The target is streptothricin hydrolase, from bacteria.

Target sequence: MLKRALIIVDCQNDYFPGGSCPLAGQVEAGKNIARLLEVVRDNDENVIHLQHMYKDKTEPYLVEGSPGVEINECARPVNGEPVVVKNYMNGYKDTNLQQILVEAGIDEIVMCGSMSQNCVNATARQTLDLGYPLTIIYDACATEDLEFNGVTVPADHVHTAMMASLRFAHSNVISTDEFLHSLNGA

Starting minibinder: MSQFGNIELAELIEAHYRRLLRRQRAIARAGLMPARQSRQTLYNARRQYRLVRAYLRRAYRRRRR

Backbone model:
Amino acid sequence: MLKRALIIVDCQNDYFPGGSCPLAGQVEAGKNIARLLEVVRDNDENVIHLQHMYKDKTEPYLVEGSPGVEINECARPVNGEPVVVKNYMNGYKDTNLQQILVEAGIDEIVMCGSMSQNCVNATARQTLDLGYPLTIIYDACATEDLEFNGVTVPADHVHTAMMASLRFAHSNVISTDEFLHSLNGA
Amino acid sequence: MSQFGNIELAELIEAHYRRLLRRQRAIARAGLMPARQSRQTLYNARRQYRLVRAYLRRAYRRRRR
Repeated sequence: MLKRALIIVDCQNDYFPGGSCPLAGQVEAGKNIARLLEVVRDNDENVIHLQHMYKDKTEPYLVEGSPGVEINECARPVNGEPVVVKNYMNGYKDTNLQQILVEAGIDEIVMCGSMSQNCVNATARQTLDLGYPLTIIYDACATEDLEFNGVTVPADHVHTAMMASLRFAHSNVISTDEFLHSLNGA
Repeated sequence: MSQFGNIELAELIEAHYRRLLRRQRAIARAGLMPARQSRQTLYNARRQYRLVRAYLRRAYRRRRR
């Protein structure tokens, strides 16, 4: 019998409209995260929230003590769902995330959240290195435009490239609907 | 700094990987995961198991008198 954990990466107010760093597609990703949570909770499966926090008040978003750092209503944690505060993109770095997974006997991981190329990507790659089968729910992830050397890459292209990269790295990359359908009663 | 923390956590991690490897082998045998993903997850899990065991062997030696 496999035990699964849903890890929700940085579903925080600053990425939503009205926040300091609103992401393209964050509202739709948030709706999908809420759909995932409803089913996972109904099945009494494990939910773990990651919350990114910058201590340096000069940072433009996700600053400790701000309303923007708080986890969004669409993914509000409930009793029994750990919230792991992190200060690095890799959700395992200097946190108790691995201990939580081990103590709960987790056999596989489902991941969603933001940003597709940053915290999701870094945490996903460490998850794979730790030997967990990993599923990424791509339409429950979001990101922003990137710029390099005067070239702007639109958020939807950034996102697509990162999902393709994670699939190449042997993650199972599927939609919310595909995941819920696989549960045969989601 | 050690990814395993202390002896007590490392013992939990070791037991976890013993179970995880057993379950992953069963999944692979049953064909419940794409073969490429299965091979990579087993390789990574075996590596972690070897690392935690090495850590524990060294830690136990330091504790003995």

Every structure and binding outcome here comes from computer prediction, and nothing was measured.

## N44D and Q48D

The first design made two replacements in the binder's second helix, N44D and Q48D, and scored level with the start. N44 had hydrogen-bonded to the target's L128 backbone and touched D129, while Q48 had rested against L130. Neither aspartate kept a steady contact. The binder shifted, and new contacts from its L12 and H16 may have offset the losses. The starting design stayed.

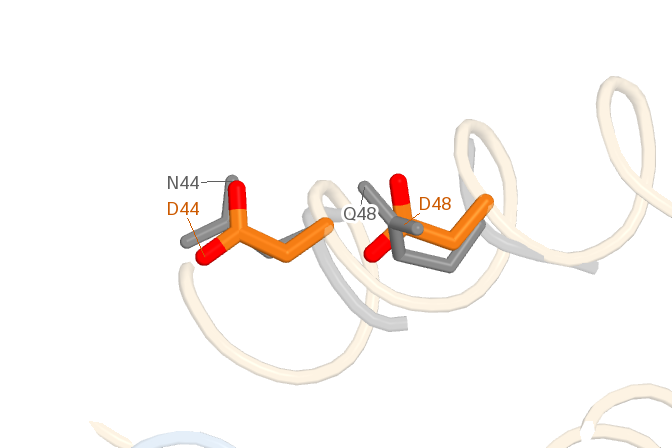
N44D and Q48D with the old binder laid onto the new pose, old side chains in gray and new in orange; target residues, blue in these close-ups, are too distant to appear. In every panel, a dashed line is a polar contact in that particular model; only those that persist from model to model count as bonds in the text.

## Q3A

Q3A made no real difference to predicted binding and was not kept. This binder loop residue had only grazed the target's Q98 and L130, and alanine still brushed Q98, so there was probably little to lose.

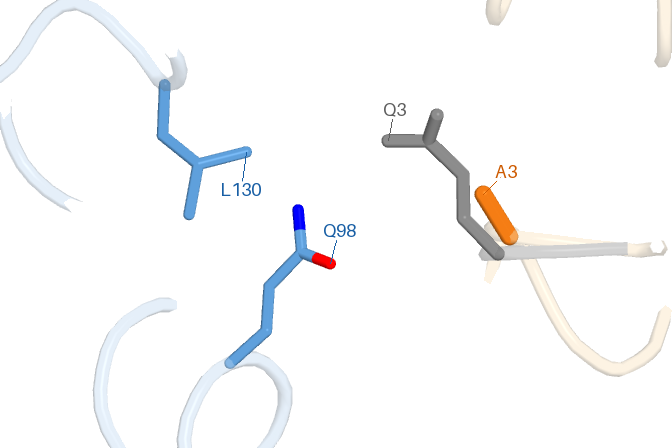
Q3A beside the target's Q98 and L130.

## L12F and Q24E

With L12F and Q24E, the design scored far below the start. Phenylalanine only skimmed the target's V102, much as leucine had. Glutamate loosened position 24's contact with the target's P133, and the binder's I27 lost the target's L2. A negative charge near the target's acidic D107 may be unwelcome, but either replacement could have been responsible.

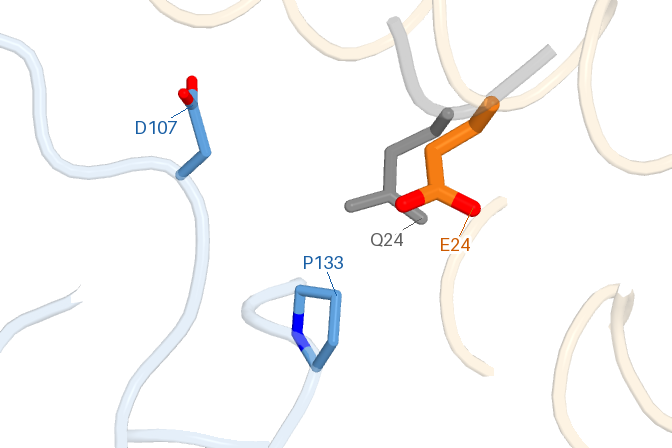
Q24E near the target's D107 and P133.

## I27V

I27V left the prediction essentially unchanged, and isoleucine stayed. Valine is one carbon smaller but branches at the same point, and it still reached the target's L2, apparently enough for this hydrophobic contact.

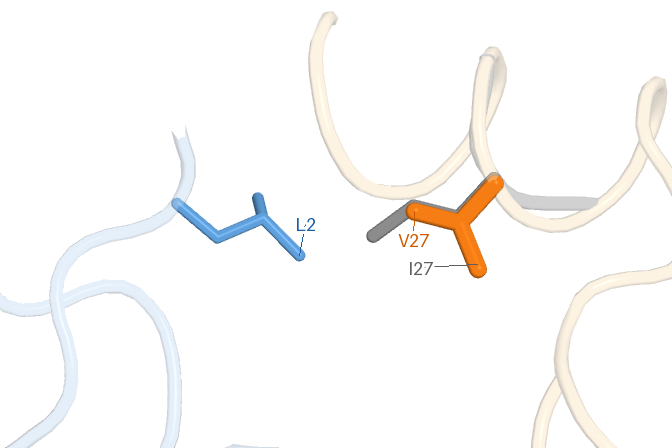
I27V next to the target's L2.

## L9A

The L9A design was about as good a predicted binder as the start and was not adopted. Alanine gave up leucine's contact with the target's Q99, while the binder's L20 picked up the target's Y132. Either that compensated, or the Q99 contact mattered little.

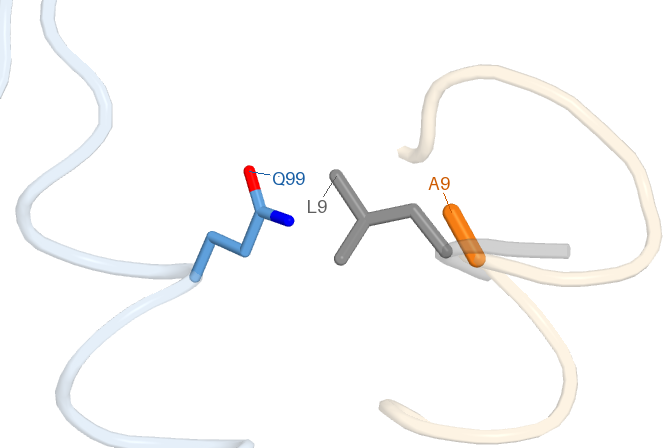
L9A and the target's Q99.

## R23K and T41S

R23K with T41S scored above the start and became the best design so far. Like arginine, lysine lay against the target's L2 and formed a salt bridge with its negatively charged D107. Serine kept threonine's contact with the target's P133. Nearby, the binder's Q37 moved its hydrogen bond from the target's H170 backbone to that of L134. The smaller side chains may have allowed a closer fit, though neither was tested alone. Both were carried forward.

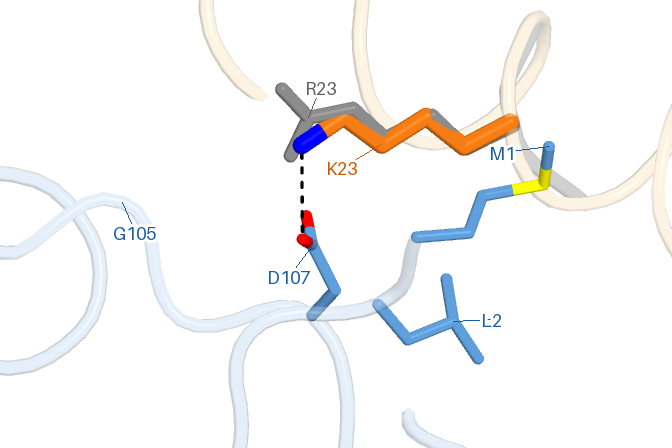
R23K among the target's M1, L2, G105 and D107.

## R36F

R36F gave a poorer predicted binder than the best design so far. Phenylalanine preserved arginine's contact with the target's H170 and added a hydrogen bond to it through the binder's backbone. The contacts do not explain the decline, though this spot may prefer a polar side chain.

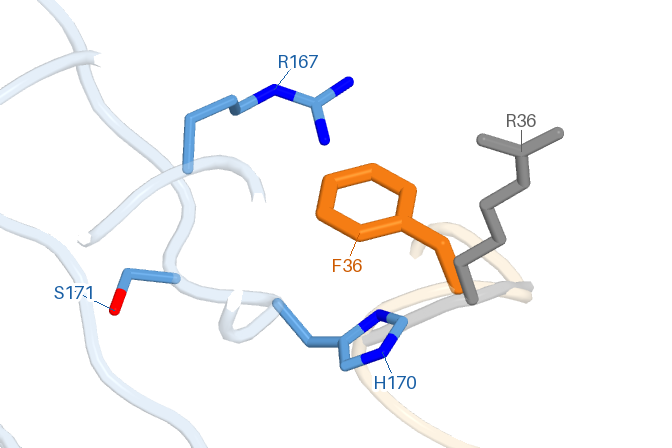
R36F with the target's R167, H170 and S171.

## I27L

The I27L design scored below the best design so far. Leucine still touched the target's L2, so no lost contact accounts for it. Since valine had been tolerated, branching close to the backbone, which valine shares with isoleucine, may suit this position.

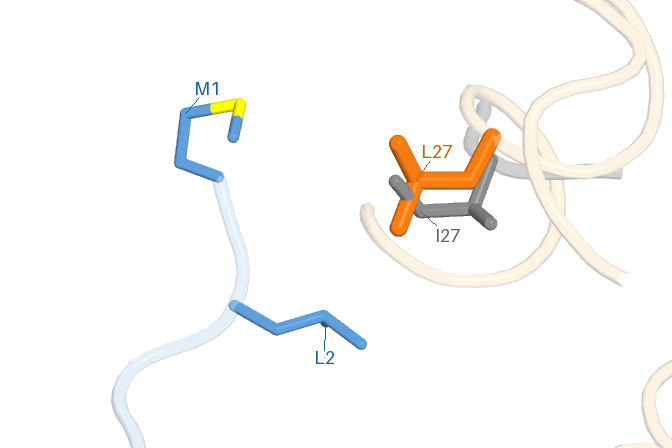
I27L beside the target's M1 and L2.

## Q40M and S41N

Together, Q40M and S41N roughly matched the best design so far and were not retained. Methionine took over glutamine's contact with the target's H170, and asparagine took over serine's with P133. The binder's Q37 lost its hydrogen bond to the target's L134, while the binder's H16 settled against the target's Y132, with no clear net effect.

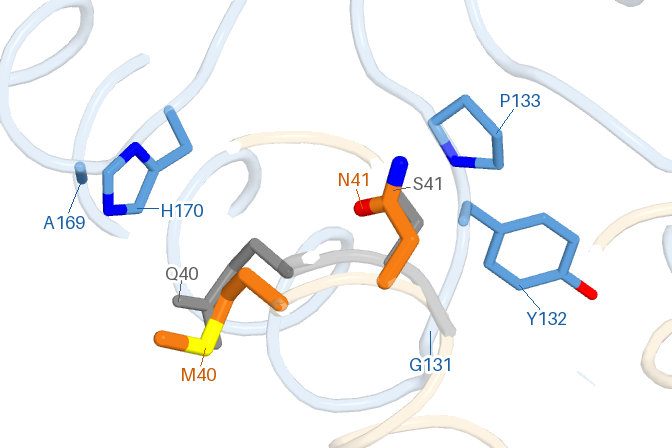
Q40M and S41N alongside the target's G131, Y132, P133, A169 and H170.

## L12M and I27P

Combining L12M and I27P produced a far poorer predicted binder. Methionine made fuller contact with the target's V102 and E103 than leucine had, but proline lost isoleucine's hold on the target's L2. Proline cannot donate the backbone hydrogen bond a helix needs, making it the likelier cause, although the two effects were not separated.

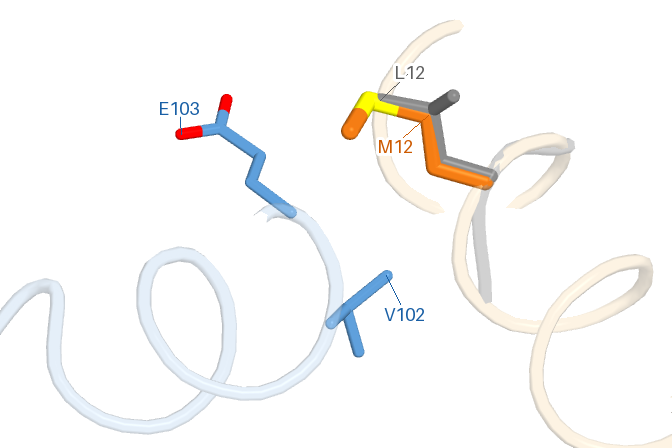
L12M against the target's V102 and E103.

## A26M and R36H

A26M plus R36H scored on a par with the best design so far, and neither was kept. Position 26 made no lasting contact with the target as alanine or methionine. Histidine touched the target's H170, as arginine had, and also hydrogen-bonded to it. That fits a preference for polar residues at 36, though the added bond brought no evident gain.

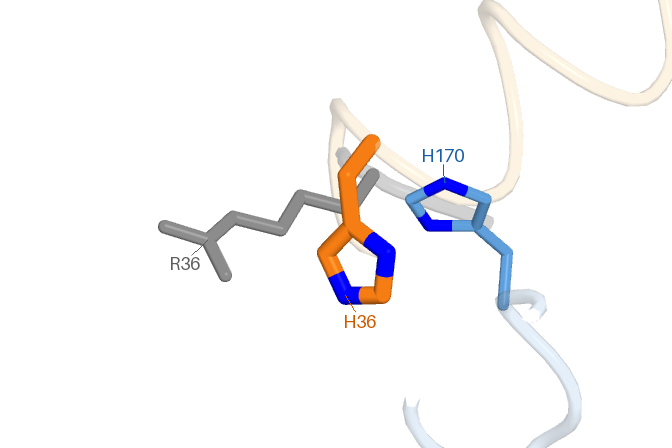
R36H next to the target's H170.

## Q40S

Predicted binding held steady with Q40S, so glutamine remained. The much shorter serine still touched the target's H170, suggesting that this position does not need a long side chain.

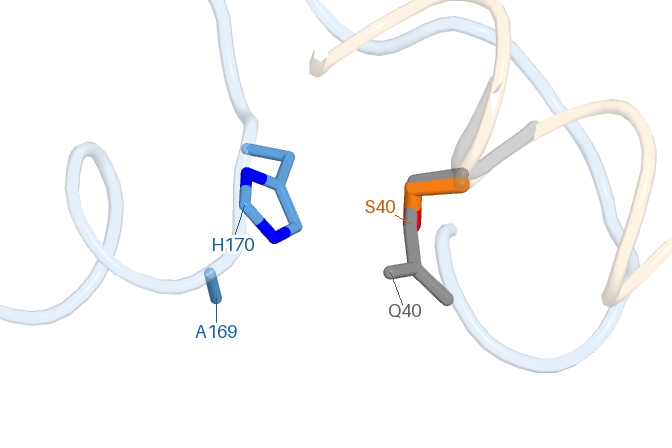
Q40S near the target's A169 and H170.

## I27W and Q40Y

The design with I27W and Q40Y scored below the best design so far. Both rings extended the old contacts: tryptophan reached the target's M1 as well as L2, and tyrosine its L128 as well as H170. However, the binder's K23 lost touch with the target's L2. Tryptophan may have crowded that spot, but tyrosine's part cannot be ruled out.

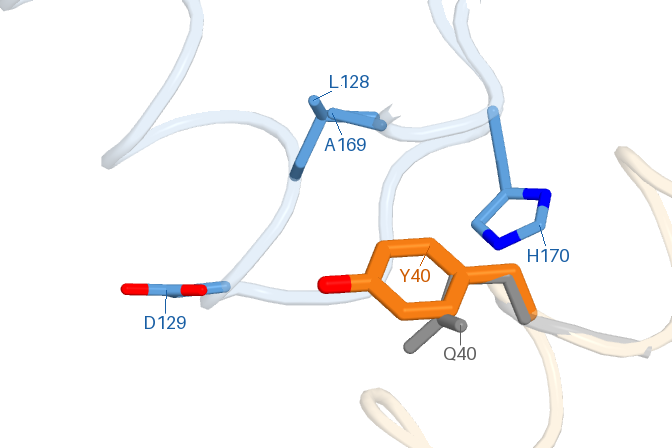
Q40Y among the target's L128, D129, A169 and H170.

## Q24L

Q24L made a better predicted binder and was carried forward into the new best design so far. Glutamine had been hydrogen-bonding to the target's G131 backbone, whereas leucine sat against the ring of P133. The binder's H16 also traded its hydrogen bond with the target's Y132 for close packing. Covering the nonpolar proline with a hydrophobic side chain seems to have outweighed the lost bonds, consistent with the poor showing of the design containing glutamate here.

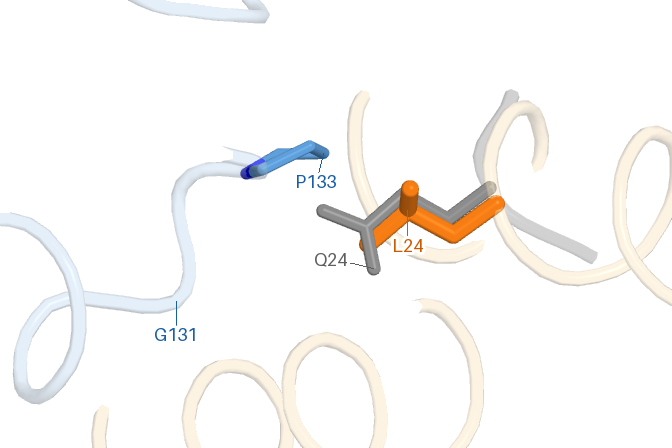
Q24L with the target's G131 and P133.

## L9F

L9F scored about the same as the best design so far and was set aside. Phenylalanine kept leucine's contact with the target's Q99 and also reached V102. With alanine equally neutral earlier, side-chain size seems to count for little here.

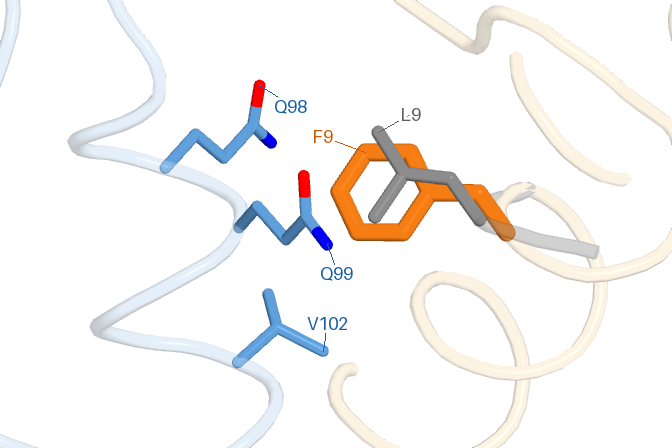
L9F near the target's Q98, Q99 and V102.

## L20Y

L20Y turned out a poorer predicted binder than the best design so far. Leucine had rested against the target's D107. Tyrosine did too, while also touching G131 and P133 and hydrogen-bonding to the G131 backbone. But the binder's H16, K23 and L24 lost their packing against the target's Y132, D107 and P133, respectively. The larger ring probably gained its contacts at its neighbors' expense.

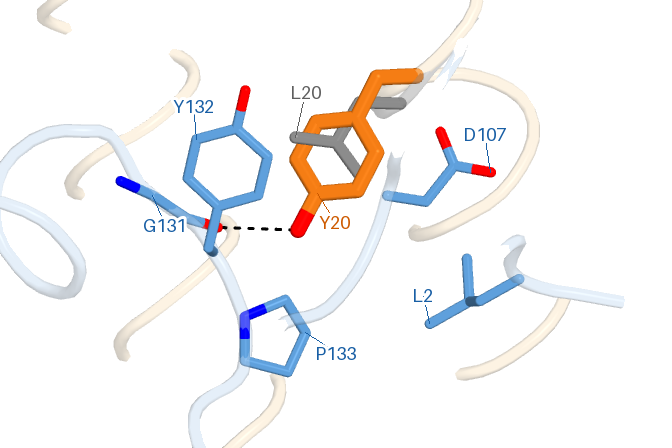
L20Y surrounded by the target's L2, D107, G131, Y132 and P133.

## What the predictions favor

The best design overall carried R23K, Q24L and T41S. It scored far above the start, with a confidently predicted interface.

Final sequence: MSQFGNIELAELIEAHYRRLLRKLRAIARAGLMPARQSRQSLYNARRQYRLVRAYLRRAYRRRRR

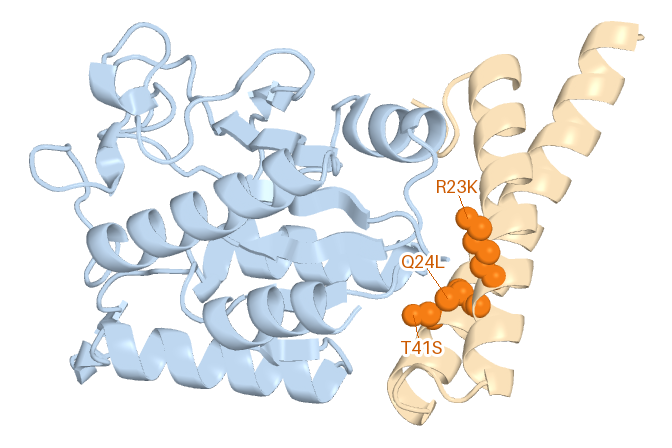
The final complex, with the target in pale blue, the binder in pale orange and side chains that differ from the start as orange spheres.

On the binder's first helix, the predictions favor leucine at 20 and a positive residue at 23 against the target's D107, leucine at 24 over P133, and isoleucine or valine at 27 against L2. The binder's H16 and Y17, never replaced, cover the target's V102, Y132 and L130.

On the second helix, they favor a polar residue at 36 beside the target's H170. Serine at 41 meets the target's P133, though its benefit was never separated from that of K23. The binder's Q37, Q40 and N44 hydrogen-bond to the target's backbone, but designs lacking any of those bonds could score about as well. Positions 3 and 9 were also forgiving.

The replacements to avoid are tyrosine at 20, leucine at 27 and phenylalanine at 36. Glutamate at 24 and proline or tryptophan at 27 are suspect too, although they were only tested alongside other changes. Extra contacts from aromatic rings never improved predicted binding in these designs, which favored moderately sized side chains that left their neighbors' packing intact.